# An antibody Fv against a DUF2188 domain-containing protein

The target is a DUF2188 domain-containing protein from Bacillaceae.

Target sequence: MSRMIVTVKRGKKWANILDGNYRSSSTHLTQQDAIEVAKNRAQQKGYEHVIYRKDGTIREVNKYLPLTIQK

Starting Fv, numbered sequentially along each chain: VH: EVQLVESGGNLVQPGGSLRLSCEVSGFTIRYYYMSWVRQAPGQGLEWLSIIINNGKTHYAESVKDRFTISRPDSKNTLYLQMNSLRAEDTGTYFCARSLGGEGAGLDVWGQGTTVTVSS VL: DIQMTQSPSSLSASVGDRVTITCQASQDISDDLNWYQQKPGKAPKLLIYGADTLHTGVSSKFSGSGSGTHFTLTISSLQPEDIATYYCQQTYTPRSSFGGGTKVEIK

Predicted starting complex, target first:
């Protein structure tokens, strides 16, 4: 399975969490800002990017191929 | 409909083993962190274990080395393997879901399965 | 590991009363504290996460506050359906822990 980064509501902020980590890698005031940061990282590394709604349901799942790997 | 349904609770002798199952519907288990929590009769809640979305696991000291949480990739099911059971392991066992680690709440719970460890 | 101490262990109040329950952590846990309601014979229900954030679908009669080591859950107007045991939980560390619970009854 590819690794994933998730974007979730955390209190009054939005957090990006790389799988395998308990603590968030970044936090942001808006979902849009969190999504933008996590998407950039996911595109570069070929991660799956899972975006959650405020209520904990999945809004979107995006799968990327790593920019540095060809074949 | 999001649901968690525990099963496998039973009467077992001290030193015995038991495997609990938590069947998941309405979401893909891979995208969430999953926990086991137990409650002895008339007592409070005790956190036991968590498996995070990459498969890393953490355990309460009271069950470390005796219990194993697992989440096979091909199934929407969480397991708790319990070995070397003791009388103090008697209680209701809940599985529960959370979104991430720090500051995350257990937002969906099963109804529990009862384990009794008695001679 | 982090110990969570709830007080009081039980309380009795009248319908309509404002009820406050406290939870104390043995070390700084930032705002990584959750509150649950459990009725007899039922699974717990998440009320508040991240110290002060109301879970989706939970009544605004419940509110949470605090950070660091001292946290409170407030029920603005106690009603018969609020008879339950309330638990706090820290998730600051992967090895989580619950408080001992506060049983709430009506006089």
């Amino acid at each position: 399975m590819s690794r994933m980064i998730v974007t979730v509501k955390r209190g009054k902020k939005w957090a990006n969490i790389l799988d395998g980590n308990y603590r968030s890698s970044s936090t942001h005031l808006t979902q849009q800002d969190a999504i933008e940061v996590a998407k950039n990282r996911a595109q570069q590394k070929g991660y799956e990017h899972v975006i959650y709604r405020k209520d904990g349901t999945i809004r979107e799942v995006n799968k990327y191929l790593p920019l540095t790997i060809q074949k | 409909e999001v649901q968690l349904v525990e099963s496998g609770g039973n009467l077992v002798q001290p030193g015995g083993s038991l495997r609990l199952s938590c069947e998941v519907s309405g979401f893909t288990i891979r995208y969430y962190y999953m926990s086991w929590v137990r409650q002895a009769p008339g007592q409070g809640l005790e956190w036991l274990s968590i498996i995070i979305n990459n498969g890393k696991t953490h355990y309460a000291e009271s069950v470390k080395d005796r219990f194993t949480i697992s989440r096979p990739d091909s199934k929407n099911t969480l397991y708790l393997q319990m070995n070397s059971l003791r009388a103090e392991d008697t209680g209701t066992y809940f599985c529960a879901r959370s979104l991430g680690g720090e500051g995350a709440g257990l937002d969906v719970w099963g109804q529990g399965t009862t384990v009794t460890v008695s001679s | 590991d982090i110990q969570m101490t709830q007080s009081p262990s039980s309380l009795s109040a009248s319908v309509g009363d404002r009820v406050t329950i406290t939870c104390q952590a043995s070390q700084d846990i930032s705002d990584d504290l959750n509150w649950y309601q459990q009725k007899p014979g039922k699974a717990p229900k998440l009320l508040i996460y991240g110290a002060d954030t109301l879970h989706t679908g939970v009544s605004s009669k419940f509110s949470g506050s605090g950070s660091g080591t001292h946290f409170t859950l407030t029920i603005s107007s106690l009603q018969p359906e609020d008879i339950a045991t309330y638990y706090c939980q820290q998730t600051y560390t992967p090895r989580s822990s619950f408080g001992g619970g506060t049983k709430v009854e009506i006089k």

All structures and binding effects here are predicted by computation, not measured.

## The CDR-H3 flank and light-chain loops

Round 1 pairs heavy-chain Ala104→Glu with light-chain Thr53→Leu. The alanine grazes target Arg10, and the threonine rests on target Gly11. From what the model says, the pair likely diminishes binding. No reliable pose emerges to explain why, so the starting design remains the current lead.

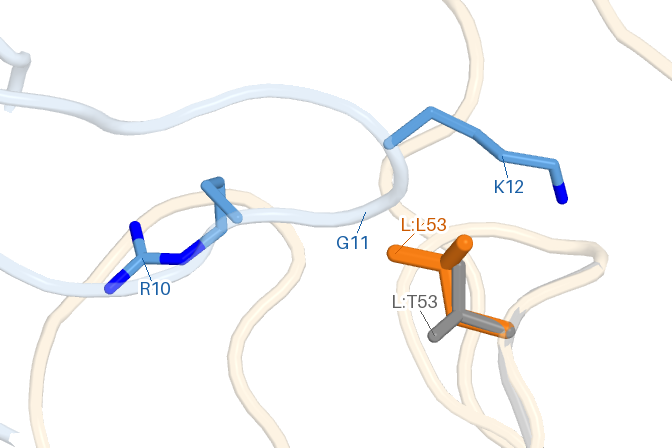
Light-chain Thr53→Leu overlaid on the earlier pose, with the old side chain gray, the new one orange, and target Arg10, Gly11 and Lys12 blue. These views use one predicted model apiece and draw its polar contacts as dashes; the text follows the consensus of the predictions, so the two can differ.

Round 2 makes light-chain Asp32→Glu, at a residue just reaching target Arg23, and light-chain Thr53→Asp, against target Gly11. The binder ends up with about the same predicted binding. Glu32 forms a salt bridge with target Arg10 and Asp53 with target Lys12, while a heavy-chain hydrogen bond disappears. Exposed ion pairs may barely repay the water they displace.

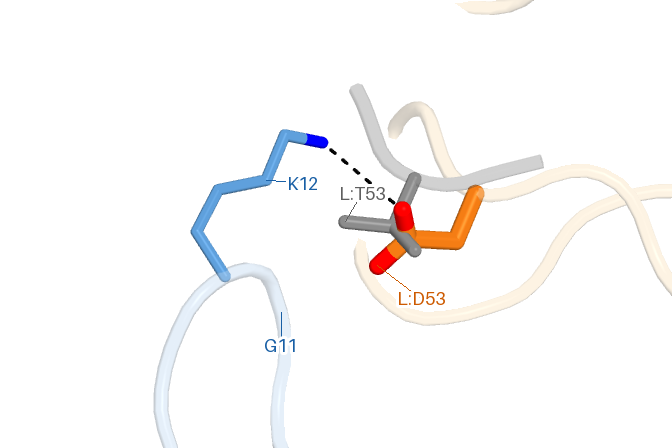
Light-chain Thr53→Asp with target Gly11 and Lys12.

## CDR-H1 and CDR-L3

Round 3 combines heavy-chain Tyr31→Met with light-chain Pro94→Trp. Tyr31 packs against target Met4, Glu48, Val50 and Ile58, hydrogen-bonding to Glu48 and, through its backbone, to target Tyr52. Pro94 lies against target Tyr22. The variant underperforms the current lead in the model and has no dependable pose. Losing the tyrosine's ring and hydroxyl could matter, as could the bulk replacing proline.

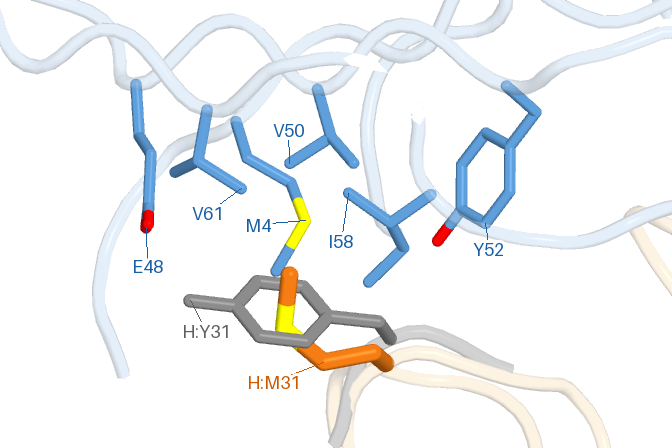
Heavy-chain Tyr31→Met with target Met4, Glu48, Val50, Tyr52 and Ile58.

Round 4 tries light-chain Thr56→Asn and Tyr92→Asp. The threonine touches target Asp55; the tyrosine packs on target Arg23 and bonds to it through the backbone. Placed in the current lead, these leave predicted binding where it was. Asn56 keeps its contact, and Asp92 trades packing for a salt bridge with Arg23, apparently an even exchange.

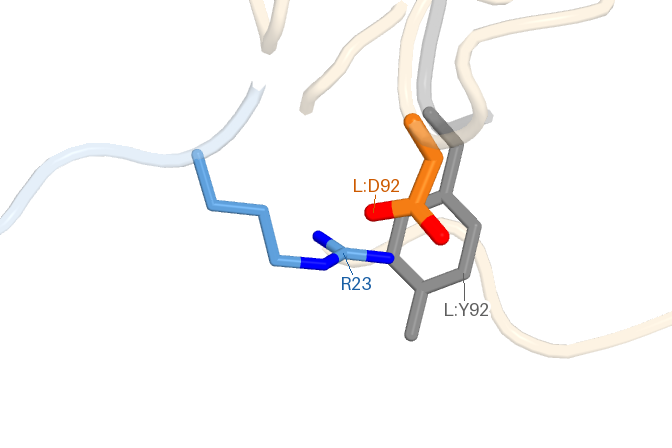
Light-chain Tyr92→Asp with target Arg23.

## CDR-H2 and its neighbors

Round 5 introduces heavy-chain Asn53→Asp and Leu99→Met. Asn53 touches target Met4 and Asp19. Leu99 packs on target Tyr52 and Gly56, with a backbone hydrogen bond to target Arg10. Adding both should make binding no different. Met99 reaches target Val8 but loses that bond, and Asp53 sits near the like-charged Asp19, so gains and costs may cancel.

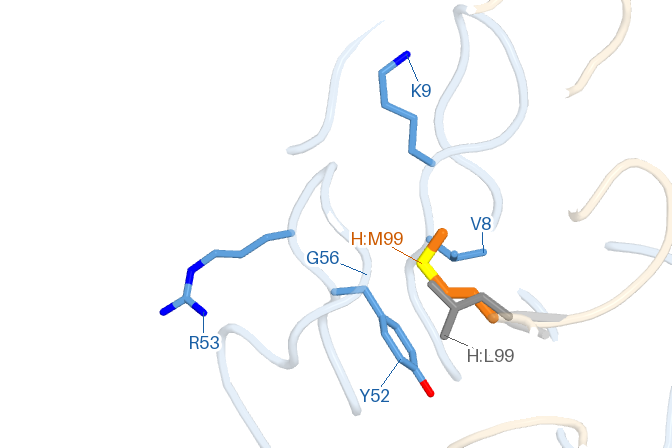
Heavy-chain Leu99→Met with target Val8, Tyr52 and Gly56.

Round 6 takes heavy-chain Asn53→Ser, beside target Met4 and Asp19, with light-chain Thr91→Asp, whose backbone bonds to target Tyr22. Predicted affinity turns out essentially unchanged. Ser53 hydrogen-bonds to Asp19 but gives up its packing, a possible offset. Asp91 retains the backbone bond, which needs no particular side chain.

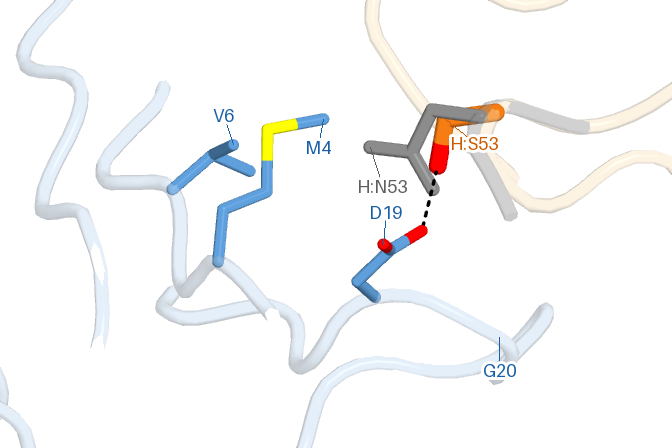
Heavy-chain Asn53→Ser with target Met4, Val6 and Asp19.

Round 7 tests heavy-chain Asn53→Phe at the same site, with light-chain Thr53→His over target Gly11. The model suggests the pair has no real effect on binding. His53 stays on Gly11, and Phe53 extends its packing to target Val6 and Ile17. The contacts do not explain why this added nonpolar surface earns nothing.

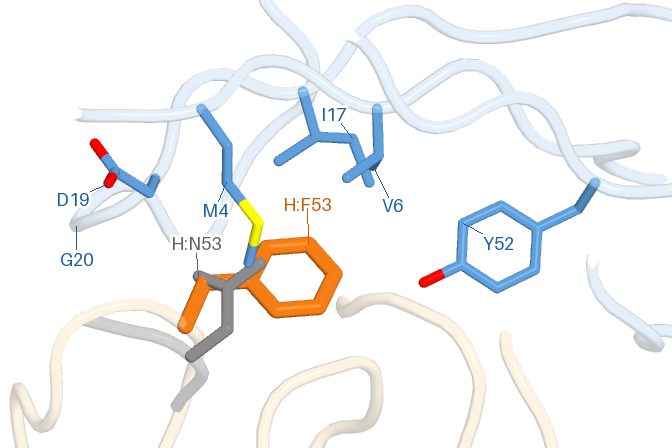
Heavy-chain Asn53→Phe with target Met4, Val6, Ile17 and Asp19.

## CDR-H3 and the loops around it

Round 8 brings heavy-chain Leu99→His, against target Tyr52 and Gly56, and light-chain Thr56→Tyr, against target Asp55. The modelled binder ends up binding about as well as before. His99 adds packing on target Val8 and a hydrogen bond to the Gly56 backbone, perhaps offset by the cost of burying a polar ring. Tyr56 simply preserves its contact.

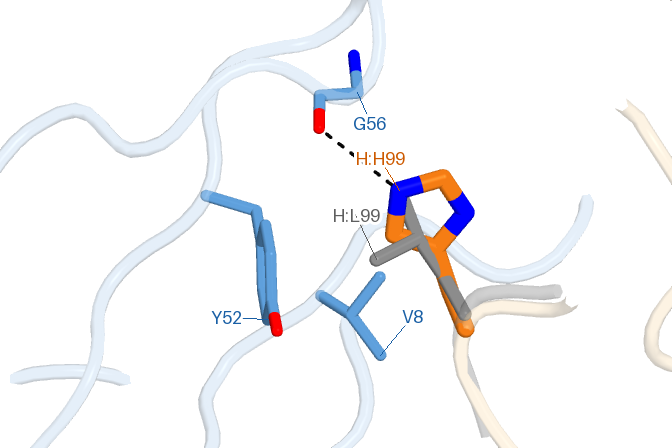
Heavy-chain Leu99→His with target Val8, Tyr52 and Gly56.

Round 9 couples heavy-chain Leu99→Phe, at that same site, with heavy-chain Tyr33→Val, where the tyrosine bonds to the backbone of target Asn21. The variant is predicted to perform like the current lead. Val33 makes no lasting contact and Phe99 keeps only target Gly56, suggesting that the lost interactions contribute little.

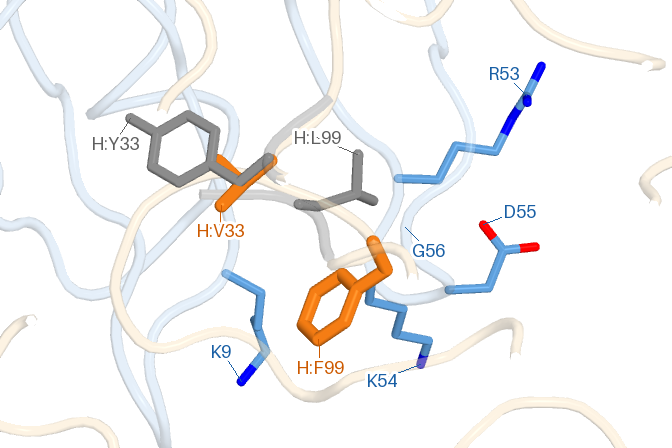
Heavy-chain Leu99→Phe and Tyr33→Val, with the old binder overlaid on the new pose and target Lys9 and Arg53 through Gly56 drawn.

Round 10 makes heavy-chain Tyr31→Trp, in the patch around target Met4, Glu48, Val50 and Ile58, and light-chain Pro94→Tyr, against target Tyr22. Together they shift predicted binding unfavorably, leaving no trustworthy pose. Tryptophan lacks the hydroxyl suited to Glu48, but these positions change together here as in round 3, so either could be responsible.

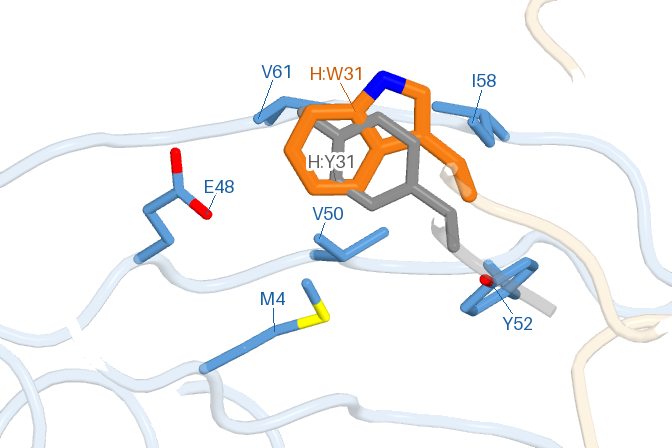
Heavy-chain Tyr31→Trp with target Met4, Glu48, Val50, Tyr52 and Ile58.

Round 11 joins heavy-chain Leu99→Pro and Ala104→Ile. The leucine contacts target Arg10, Tyr52 and Gly56, whereas the alanine only brushes Arg10. Adding these should make binding much tighter, and the variant becomes the current lead. Pro99 retains the Tyr52 and Gly56 packing, and Ile104 settles against target Val8, Lys9 and Lys54. The heavy-chain Gly100 backbone now bonds to Tyr52, and heavy-chain Tyr31 reaches target Val61, although some contacts with target Gly20 and Asn21 go. Proline plausibly stiffens the loop while isoleucine covers the valine and the lysines' nonpolar stems; their shares cannot be separated.

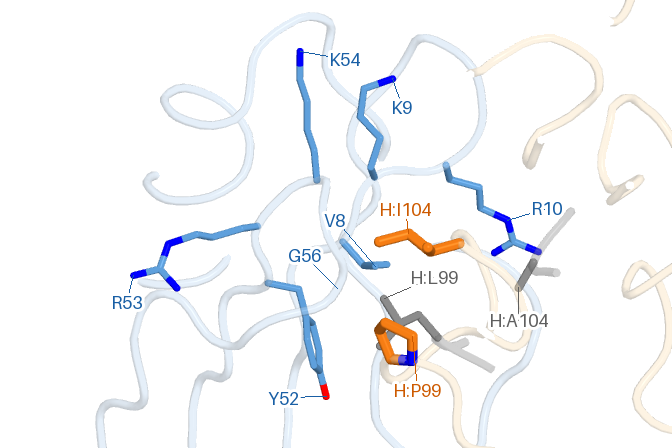
Heavy-chain Leu99→Pro and Ala104→Ile with target Val8, Lys9, Arg10, Tyr52, Lys54 and Gly56.

## CDR-H1 and CDR-L2

Round 12 applies heavy-chain Arg30→Tyr and light-chain Thr53→Ile. Arg30 forms a salt bridge with target Glu48, near the like-charged target Lys63; Thr53 now only skims target Lys9, Gly11 and Lys12. Computed affinity turns out far lower, with no credible pose. Tyrosine cannot keep the salt bridge, and isoleucine may suit the polar loop poorly, as leucine may in round 1.

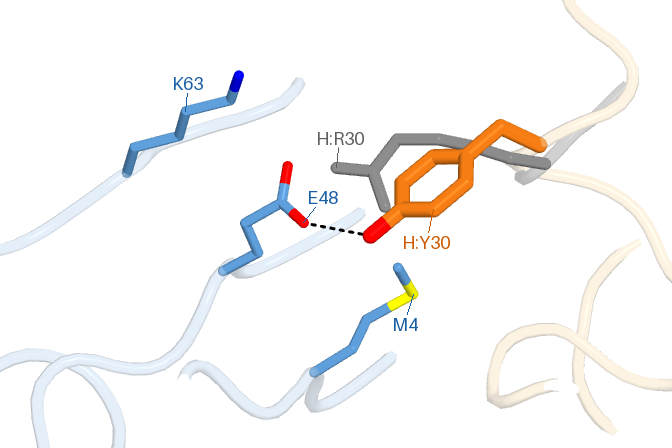
Heavy-chain Arg30→Tyr with target Met4, Glu48 and Lys63.

Round 13 uses light-chain Thr53→Ser, at that loose contact, and light-chain His55→Tyr, which rests on target Asp55. According to the model, the pair likely enhances binding, and both carry forward into the current lead. Ser53 packs on target Gly11 and bonds to its backbone, and Tyr55 does the same with Asp55. Each hydroxyl seems well placed to satisfy exposed loop backbone.

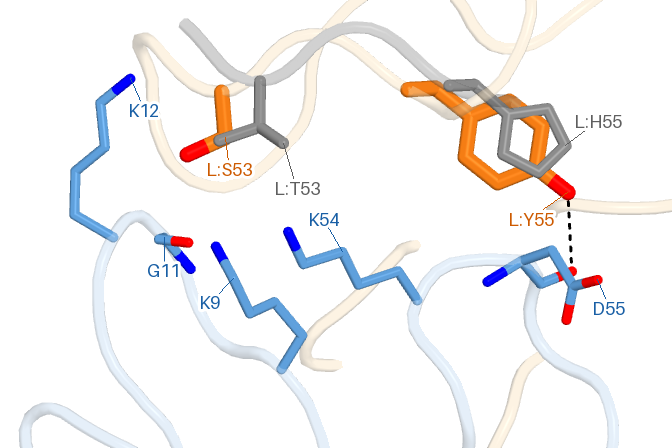
Light-chain Thr53→Ser and His55→Tyr with target Lys9, Gly11, Lys12, Lys54 and Asp55.

## The heavy-chain loops and the target's strands

Round 14 combines heavy-chain Tyr32→Trp and Asn53→His. Tyr32 packs on target Tyr52, Gly56 and Ile58 and bonds to the Gly56 backbone; Asn53 touches target Met4. The binder ends up far worse in predicted binding. Trp32 keeps the packing but loses the hydrogen bond, while His53 adds target Val6 and Asp19. Heavy-chain Gly100 loses its Tyr52 bond, and heavy-chain Ile104 leaves both target lysines, suggesting that the larger rings unseat CDR-H3.

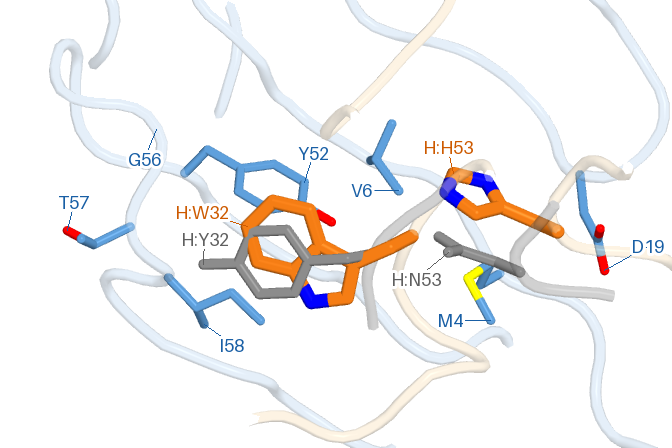
Heavy-chain Tyr32→Trp and Asn53→His with target Met4, Val6, Asp19, Tyr52, Gly56 and Ile58.

Round 15 pairs heavy-chain Tyr32→Ser, at the same site, with heavy-chain Gly101→Trp, where glycine lightly touches target Val6, Arg10 and Ile17. The variant badly underperforms the current lead in the model, and its pose is uncertain. Serine is probably too short to replace the tyrosine, and tryptophan may crowd the loop.

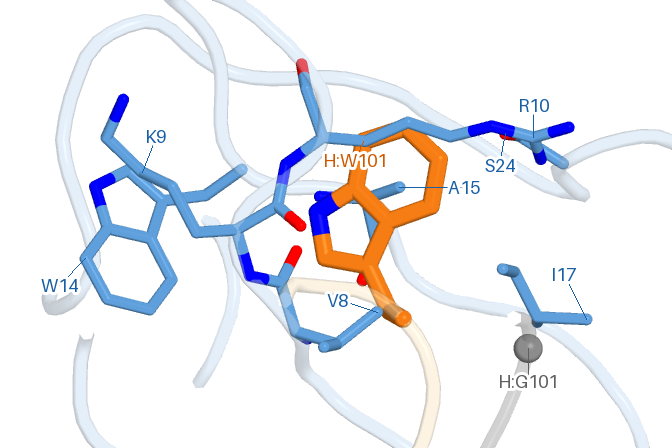
Heavy-chain Gly101→Trp overlaid on the earlier pose, with target Val8, Arg10, Trp14 and Ile17.

Round 16 makes heavy-chain Gly101→Leu, at that light contact, and Gly103→Ala, which skirts target Lys9, Arg10 and Gly11. In the current lead, these shift predicted binding sharply for the worse. Ala103 packs on target Val8 and Leu101 scarcely reaches target Tyr22, while the bond from heavy-chain Gly100 to target Tyr52 disappears. The loop may need a backbone shape that glycine adopts most easily.

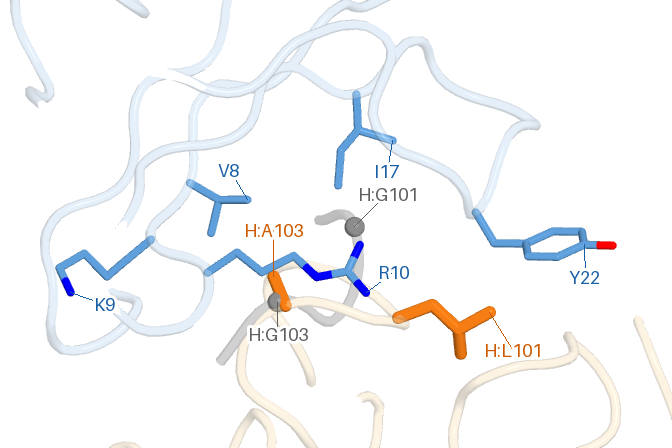
Heavy-chain Gly101→Leu and Gly103→Ala with target Val8, Lys9, Arg10, Ile17 and Tyr22.

## Around the target's Asp19 and Asp55 loops

Round 17 tries heavy-chain Tyr33→Phe and Glu102→Asn. The tyrosine now grazes target Gly20 and Asn21, and the glutamate grazes target Tyr22. Adding both should leave binding much the same. Phe33 has no persistent contact and Asn102 packs on Tyr22, consistent with both being peripheral.

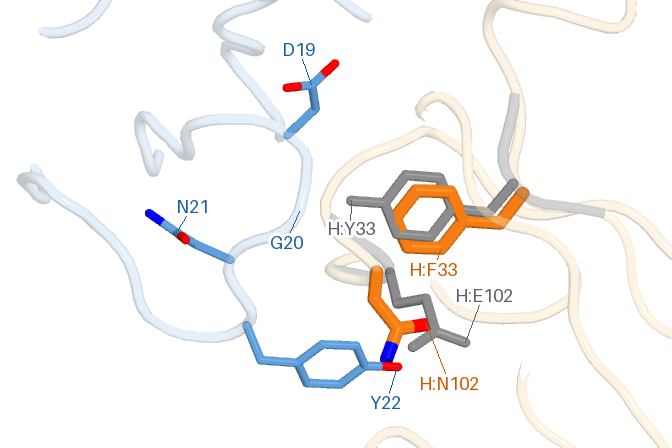
Heavy-chain Tyr33→Phe and Glu102→Asn with target Asp19, Gly20, Asn21 and Tyr22.

Round 18 introduces heavy-chain Asn53→Thr, against target Met4, and heavy-chain Asp107→Asn, marginally touching target Asp55 and Gly56. Predicted affinity turns out higher, and both join the current lead. Thr53 keeps Met4 and hydrogen-bonds to target Asp19, combining contacts that serine and asparagine each only partly make. Asn107 bonds to the Asp55 backbone and probably relieves repulsion between two acids. Either mutation could supply the gain.

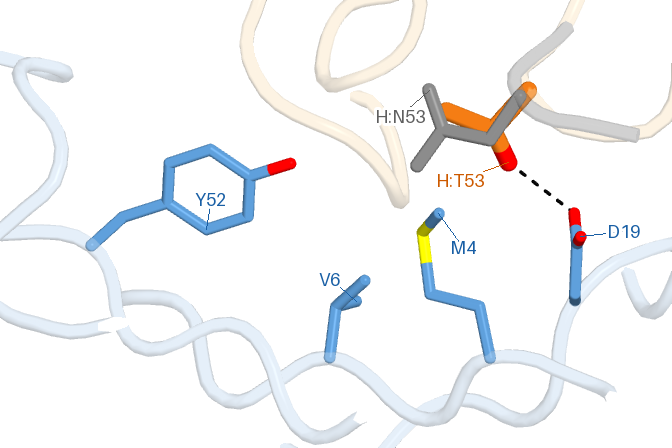
Heavy-chain Asn53→Thr with target Met4, Val6, Asp19 and Tyr52.

## What the target wants

The best design comes from round 18 and carries heavy-chain Asn53→Thr, Leu99→Pro, Ala104→Ile and Asp107→Asn, plus light-chain Thr53→Ser and His55→Tyr. It has a confidently modelled interface and is predicted to bind far better than the start.

Final sequence: VH: EVQLVESGGNLVQPGGSLRLSCEVSGFTIRYYYMSWVRQAPGQGLEWLSIIITNGKTHYAESVKDRFTISRPDSKNTLYLQMNSLRAEDTGTYFCARSPGGEGIGLNVWGQGTTVTVSS VL: DIQMTQSPSSLSASVGDRVTITCQASQDISDDLNWYQQKPGKAPKLLIYGADSLYTGVSSKFSGSGSGTHFTLTISSLQPEDIATYYCQQTYTPRSSFGGGTKVEIK

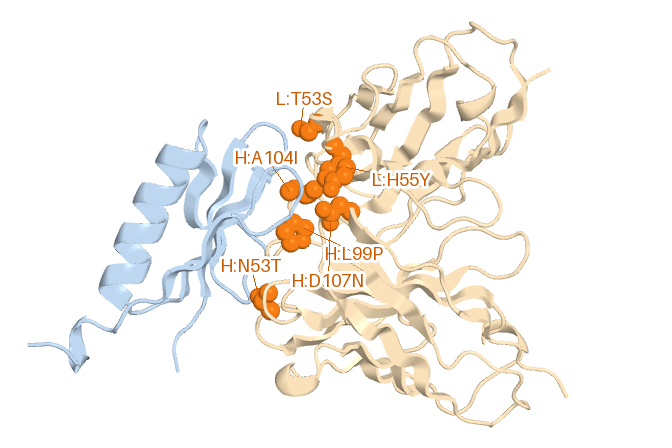
The final complex, target pale blue and binder pale orange, with side chains that differ from the start as orange spheres.

The predictions favor a heavy-chain core that keeps positively charged Arg30 at target Glu48 and tyrosines at 31 and 32 across target Met4, Val50, Tyr52 and Ile58. In CDR-H3 they favor proline at 99 and a branched nonpolar residue at 104 around target Val8, with glycines between and the Gly100 backbone bond to Tyr52 intact.

Around that core, they favor neutral hydrogen-bond donors: heavy-chain Thr53 at target Asp19, light-chain Ser53 at target Gly11, and light-chain Tyr55 and heavy-chain Asn107 at target Asp55. New salt bridges at the rim bring no clear predicted gain.

Mutations are only tested in pairs, so the cautions are provisional: avoid replacing heavy-chain Arg30, Tyr31 or Tyr32, enlarging heavy-chain Gly101 or Gly103, placing an acid at heavy-chain 104, or putting aromatics at light-chain 94 or bulky aliphatics at light-chain 53.